Designing a minibinder against a DUF7673 domain-containing protein

The binder covers a patch of a Pseudomonadota DUF7673 domain-containing protein where a loop offering backbone hydrogen bonds and a tyrosine lies beside helices bearing tryptophans and charged side chains. The 91-residue minibinder meets this surface with several strands and their loops. All structures and binding outcomes here are computed, with no experimental measurement behind them.

Target: MIPGTSATTPPQRRPVILHVSFDEAGAAIGRLLAIAMPPTRAAETGASWKVADFLLAWWNGDECGHFPIIHLCNVDAVIAEDMLTIMAYLAQESTTYADAWGYRDAMGDLWVRYRGDPAEAV

Starting binder: GSGEKREIREAIVDYIDEDGNEHELTITGTVRITDKLIVLKSRDRQVTLEKLDNGGYDAFITPYQMFKRNRVIEAAIYFADGSEKIIDAER

Modelled complex:
């Protein structure tokens, strides 16, 4: 071993970005949509609107709002894992939106529930 | 059902917007084709052709027209390998 170098391999950084397949990302999106859009408004939780913020910020942060990163600390770990799964997929791909999995109408419904029509807000 | 991502030389999508105006869109990059979806992606946008029960397609152009539903007239996809796919929408 050359002096001045570590005698041990540094612990491998756990990869934050794993290869995430198209289908894995799609399943994560579907789970998050179910959390943001439960069967009734009464079934919404504190996580529901944070997930909605996440999905809408991805769909169009300029038009649909932003997602404060600190919300990762304020949702259950399995929800945060789905968010990270989607982000890992996006980090590996060119421009991609939920429409690519056929979720366009679900995203539109999410937008109406949590944002309303921007013209109506004026 | 995922389809495989393929490289394209270009795709040309003729569509009618919600106001009844006809447009032609040209996009380069990749395509993913499944039974229900043709997803065209470039550096700056995604064009999703979603198959309807009647055999026609709606087109969604994200992010530039994300709140619009467009009706496809015709789409031509020219693959990098020289093959092509032509989609004639129901009239």
């Amino acid at each position: 071993m050359i002096p001045g170098t570590s005698a041990t391999t540094p612990p491998q950084r756990r990869p934050v970005i794993l290869h995430v397949s198209f289908d894995e990302a799609g399943a994560a999106i579907g789970r998050l949509l179910a959390i943001a859009m439960p069967p009734t408004r009464a079934a919404e939780t504190g996580a529901s609107w944070k997930v909605a913020d996440f999905l809408l910020a991805w769909w169009n942060g300029d038009e649909c709002g932003h997602f404060p990163i600190i919300h990762l600390c304020n949702v259950d770990a399995v929800i945060a894992e789905d968010m990270l799964t989607i982000m890992a997929y996006l980090a590996q791909e060119s421009t991609t939106y939920a429409d690519a999995w056929g979720y366009r109408d679900a995203m539109g419904d999410l937008w109406v529930r949590y944002r309303g029509d921007p013209a109506e807000a004026v | 059902g995922s389809g495989e991502k393929r490289e394209i030389r270009e795709a040309i999508v003729d569509y009618i917007d919600e106001d009844g105006n006809e447009h032609e869109l040209t996009i380069t990059g990749t395509v993913r084709i499944t039974d229900k979806l043709i997803v065209l992606k470039s550096r700056d946008r995604q064009v999703t052709l979603e198959k309807l029960d009647n055999g026609g397609y709606d087109a969604f152009i994200t992010p530039y027209q994300m709140f619009k539903r467009n009706r496809v007239i015709e789409a031509a996809i020219y693959f990098a390998d020289g093959s092509e796919k032509i989609i004639d929408a129901e009239r």

Every change is made to the binder, and each step is compared with the current lead, initially the starting design.

The first step makes the loop changes R43→V and R45→T. R43 hydrogen-bonds through its backbone to target T95, which R45 only grazes. Predicted binding is essentially unchanged, so the lead stays. T45 loses touch, but V43 keeps the bond, which probably needs no particular side chain.

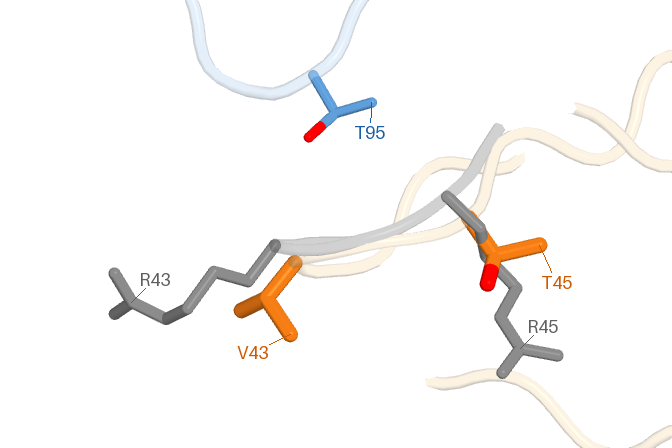
R43→V and R45→T near T95, with old side chains gray, new ones orange and target residues blue. Dashes in these pictures mark polar contacts in a single prediction; a bond that most other predictions lack is treated as absent in the text.

Next come S2→Y, Q46→N, T62→Y and M66→I. S2 brushes target F22 and D23, strand residues Q46 and T62 hydrogen-bond to target Y97 and D99 respectively, and loop residue M66 rests on target W59 and N60. The calculation strongly disfavors the set. No reliable pose emerges, leaving the cause open.

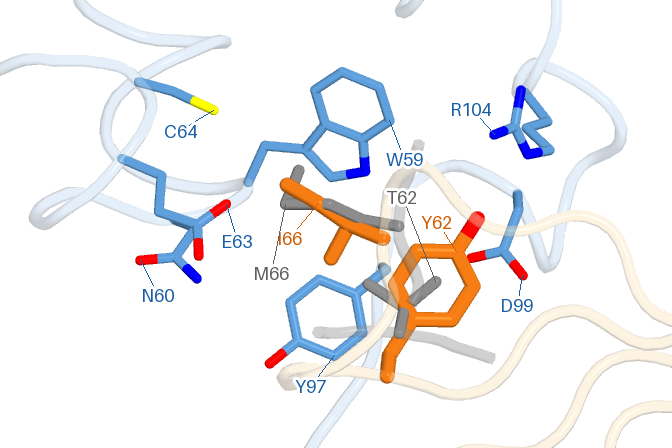
M66→I and T62→Y with target W59, N60, Y97 and D99.

Q46→S and T62→P alter two strand residues lying against target Y97. Predicted affinity falls sharply, and the binder cannot be placed with confidence. Proline may distort the strand, though the loss of glutamine could also matter.

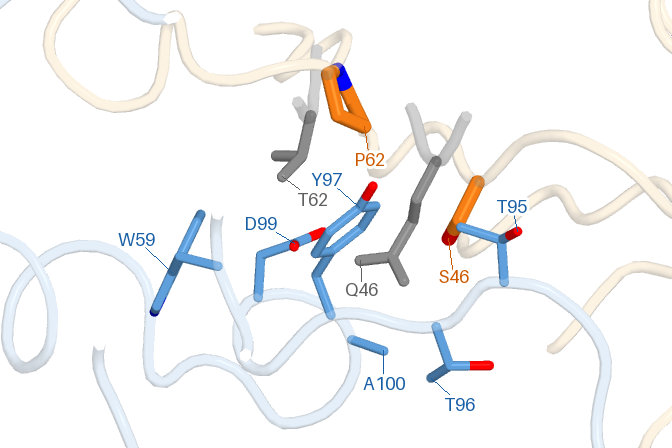
Q46→S and T62→P beside target Y97, D99 and A100.

The fourth step combines L37→W, T48→F, M66→Q and F67→I. On the strands, L37 contacts target W101 and G102, and T48 target D99; M66 and F67 share target W59. The variant scores far below the lead, without a dependable pose. Crowding on the strands and poorer tryptophan packing are both plausible.

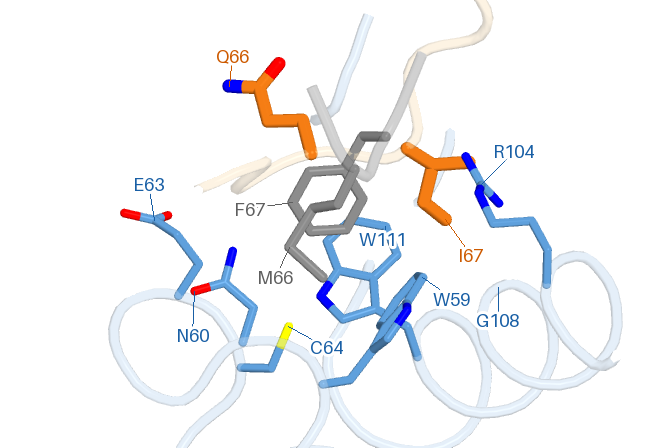
F67→I and M66→Q around target W59, N60 and W111.

K5→Y and R69→M replace loop residues salt-bridged to target E93 and D105, while L37→Y and Q46→Y replace neighbors of target W101 and Y97. Predicted binding is greatly reduced. The docking is uncertain, so lost charge pairs cannot be separated from added bulk.

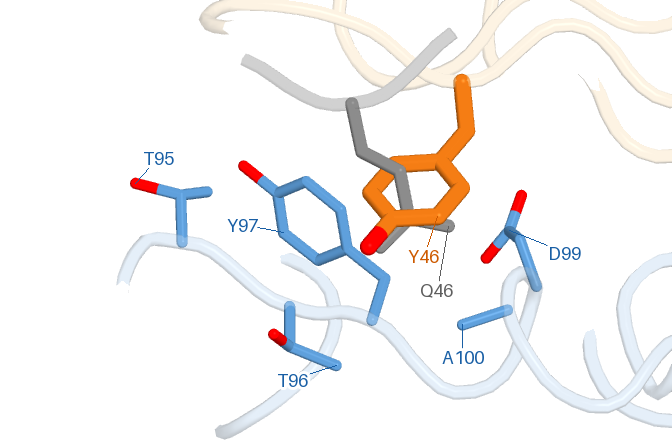
Q46→Y beside target Y97 and A100.

D44→H changes a loop residue skimming target T95, and F60→E a strand residue lying against target R104. The pair is predicted to diminish binding severely. There is no trustworthy pose, but an aromatic face may suit that arginine better than a carboxylate does.

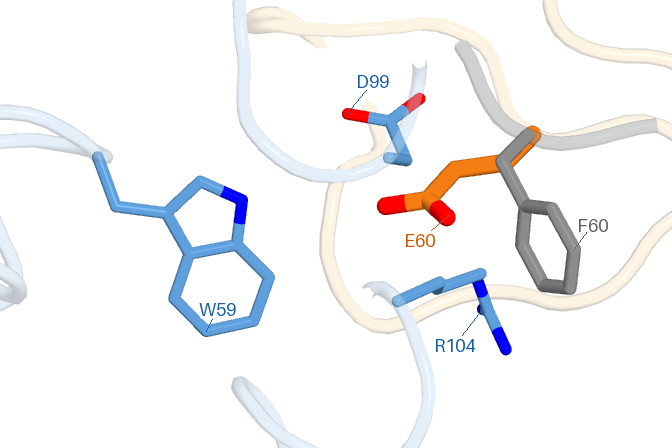
F60→E with target W59, D99 and R104.

Step seven pairs K41→N with R43→S. Strand residue K41 salt-bridges to target E93 and hydrogen-bonds to target T96, while R43 holds target T95 through its backbone. Predicted binding is improved, and this becomes the current lead. N41 now bonds to the T95 backbone and S43 retains its bond, though L37 loosens from target W101 and G102. A short amide may fit this loop better, but it is never tested alone.

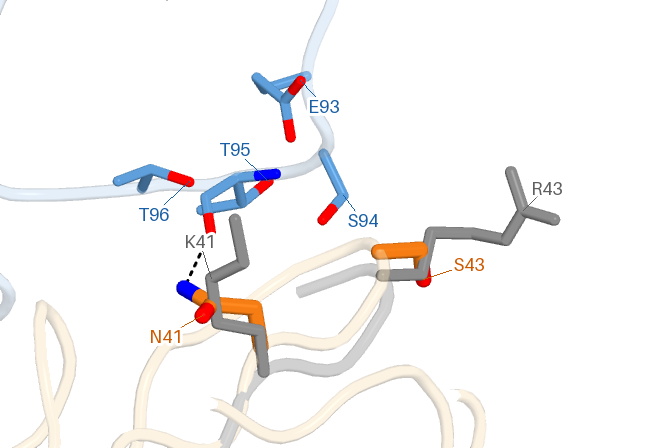
K41→N and R43→S along target E93, T95 and T96.

N41→T then replaces that amide, and T48→N a residue now just brushing target D99. Predicted affinity falls. T41 lies against target S94 and T95 without the hydrogen bond, N48 bonds to the D99 backbone, and binder E50 gains a salt bridge to target R104 as binder R69 loses its own to D105. The losses may outweigh the gains.

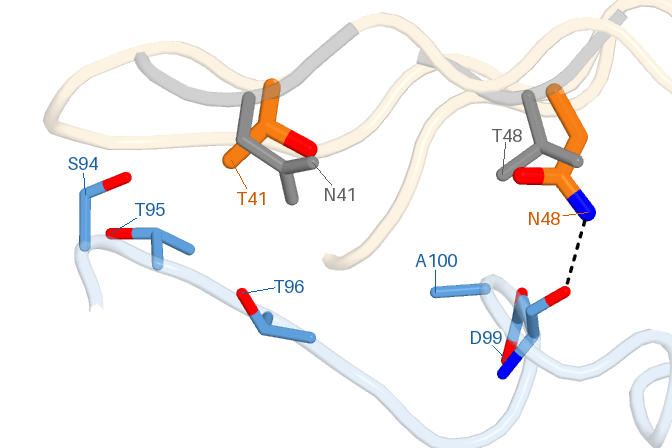
N41→T and T48→N near target S94, T95 and D99.

L37→P and R45→K alter light contacts with target D99 through G102 and with T95, respectively. The variant scores about level with the lead and is not kept. P37 settles against target A100 and G102, and binder T34 against target F22, apparently to little net effect.

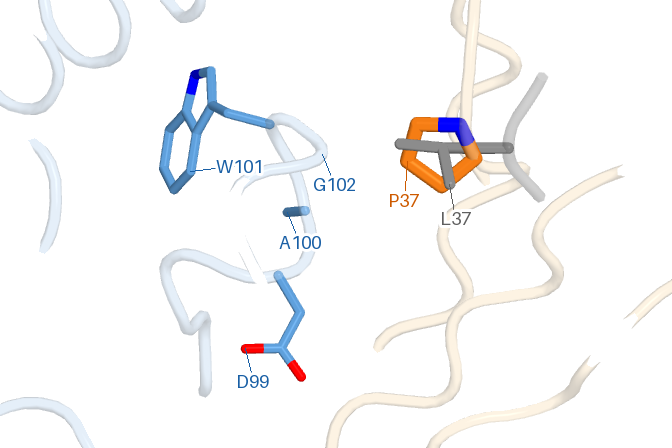
L37→P beside target A100, W101 and G102.

In step ten, S43→D and T62→S change the hydrogen-bond partners of target T95 and D99. Predicted binding hardly moves, and the lead stands. Both bonds survive, as does packing on target Y97, suggesting that a small hydroxyl side chain suffices at 62.

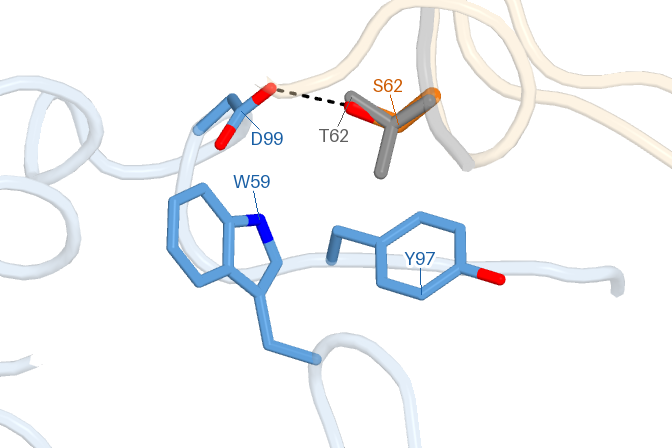
T62→S with target W59, Y97 and D99.

T30→I, L37→M, S42→E and R45→Q involve peripheral residues: T30 has no lasting contact, L37 skims the stretch around target A100, and the others graze target T95. The calculation heavily disfavors them. The new side chains touch only lightly, and the contacts do not explain the drop.

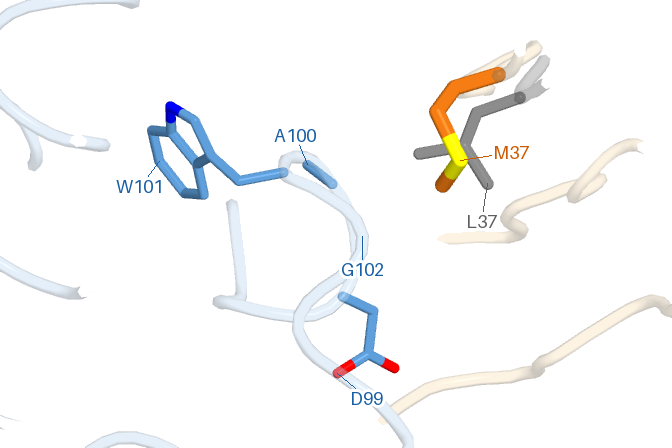
L37→M near target D99, A100 and G102.

G1→L changes the free amino terminus, and T48→Y the strand position brushing target D99. Predicted affinity drops steeply, with no well-defined pose. A ring may be too large at 48, although that change is not isolated.

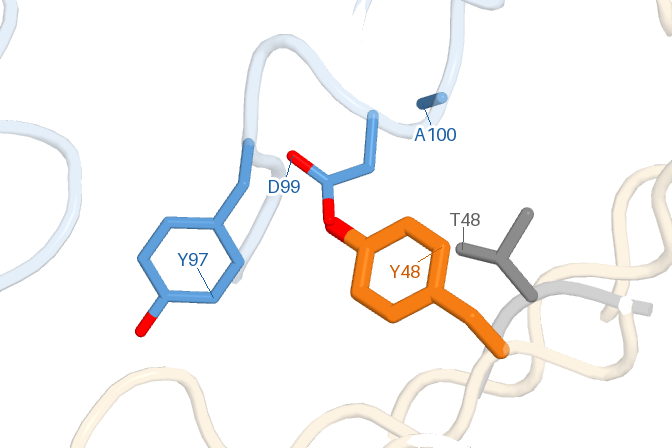
T48→Y beside target Y97, D99 and A100.

R45→Q, at the edge of target T95, now accompanies F60→E, which removes the ring against target R104. The pair scores far below the lead. E60 still lies against R104 but forms no salt bridge, so lost aromatic packing is a likely cause, though Q45 may contribute.

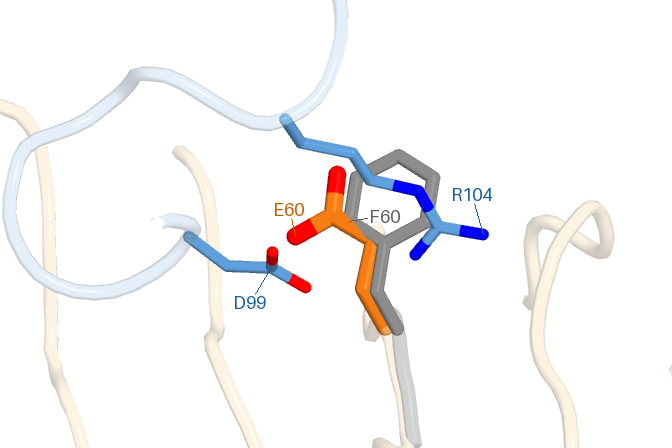
F60→E with target D99 and R104.

Step fourteen makes R32→E, where a strand arginine leans on target F22, and S42→Q, near target S94 and T95. Predicted binding is much reduced, and the placement is unreliable. Glutamate may cover the phenylalanine less well than the long arginine does.

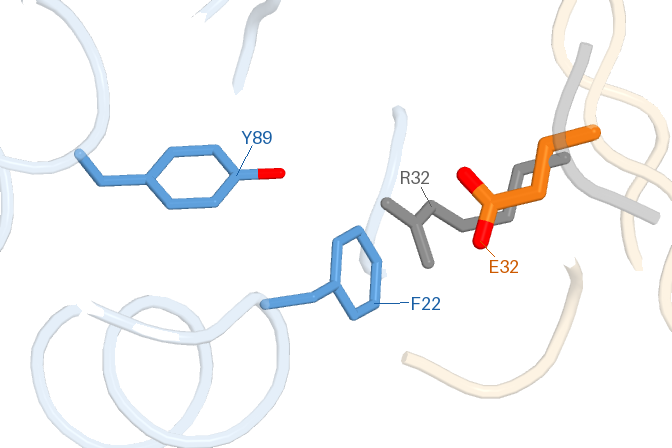
R32→E near target F22 and Y89.

Q46→T and T48→E share a strand, where Q46 bonds to the target Y97 backbone and T48 grazes target D99. They are strongly disfavored by the calculation. No convincing pose results, but repulsion between E48 and that aspartate is possible.

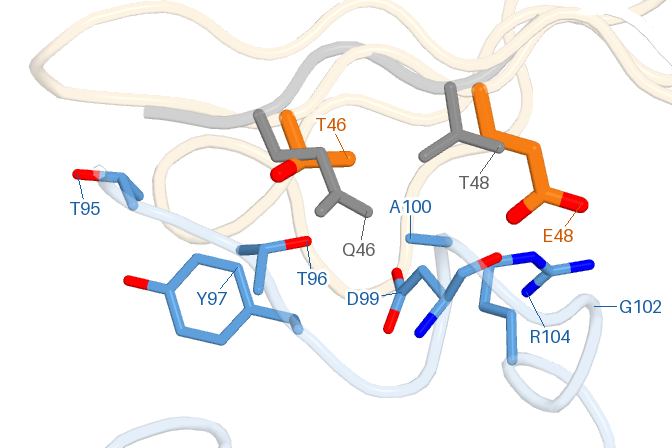
Q46→T and T48→E facing target Y97, D99 and A100.

Q46→I replaces the same glutamine, together with K68→Y at a loop position skimming target R104. The pair is predicted to boost binding and becomes the current lead. I46 gives up the hydrogen bond and nestles against target Y97 and D99, binder T62 adds packing on D99, and Y68 has no stable contact. Better nonpolar fit at 46 is plausible, though Y68 could act indirectly.

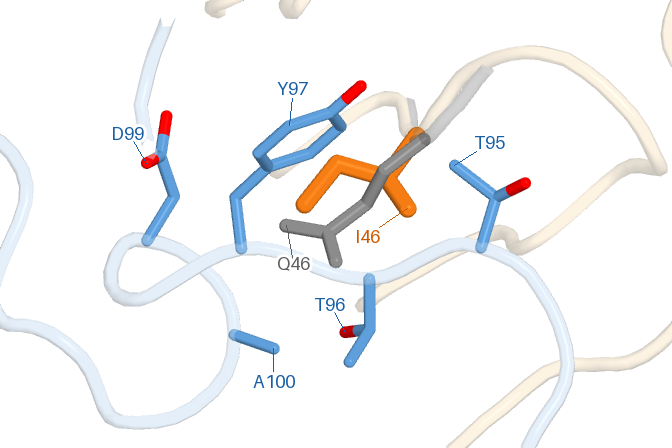
Q46→I with target Y97, D99 and A100.

Then come D44→Y, at the fringe of target T95, and I46→V, T62→R and P63→N, all at residues lying against target Y97. Predicted affinity falls a long way, and no reliable pose remains. Disturbing so much of the tyrosine's surroundings may be responsible.

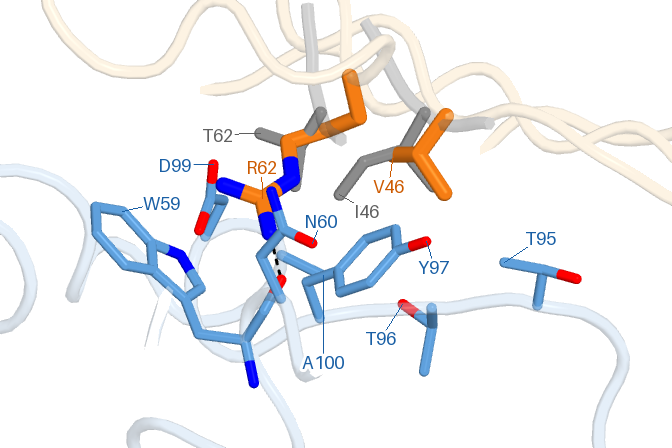
T62→R and I46→V around target Y97 and D99.

Step eighteen combines D44→Y, R45→Y, A59→L and Y64→F. The first two positions graze target T95, and the others make no persistent contact. The variant scores above the lead and replaces it. The new tyrosines touch the target only lightly, while the binder's P63 backbone gains a hydrogen bond to target N60 and its R69 nears the like-charged target R104. The benefit may come indirectly, through loop shape.

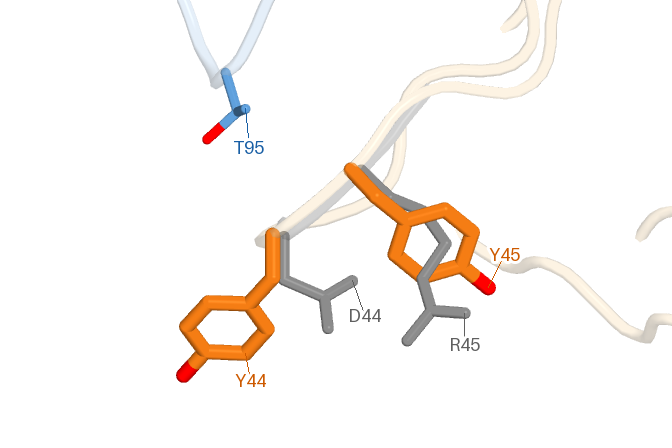
D44→Y and R45→Y beside target T95.

S43→D and Y45→Q, both by target T95, are joined by F60→E and F67→Y, at rings resting on target R104 and on target W59 and W111, respectively. Predicted binding is severely reduced, with no dependable pose. E60 is again a suspect, but so are Q45 and Y67.

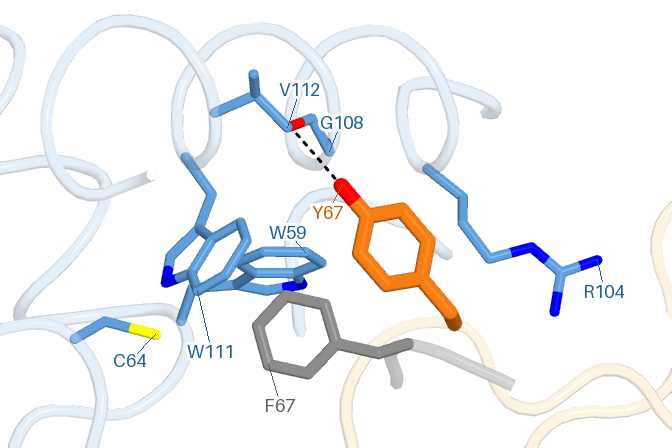
F67→Y among target W59, R104 and W111.

The best design comes from step eighteen and scores far above the start, with a confidently modelled interface. It carries K41→N, R43→S, D44→Y, R45→Y, Q46→I, A59→L, Y64→F and K68→Y.

Final binder: GSGEKREIREAIVDYIDEDGNEHELTITGTVRITDKLIVLNSSYYIVTLEKLDNGGYDLFITPFQMFYRNRVIEAAIYFADGSEKIIDAER

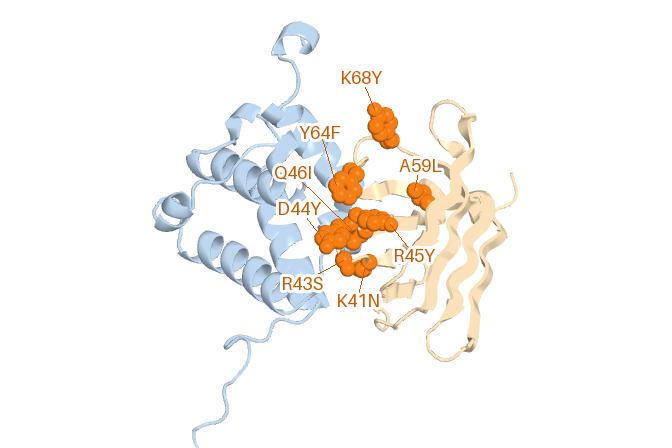
The final complex, with the target pale blue, the binder pale orange and changed side chains as orange spheres.

The predictions favor a binder that hydrogen-bonds to target T95 through a short amide at 41 and the backbone at 43, where the side chain can vary. Around target Y97 and D99 they favor isoleucine at 46, a small hydroxyl residue at 62 and proline at 63. Every lead keeps F60 against target R104, hydrophobic M66 and F67 on the target's W59 and W111 patch, R32 on target F22, and K5 and R69 as positive partners for target E93 and D105. In the final model, nonpolar L37 and V39 cover target A100 through G102.

They argue against glutamate at binder positions 32 and 60, glutamine at 45, rings or an acid at 48, and bulky residues or proline at 62. Since every step combines changes, each of these preferences remains an inference.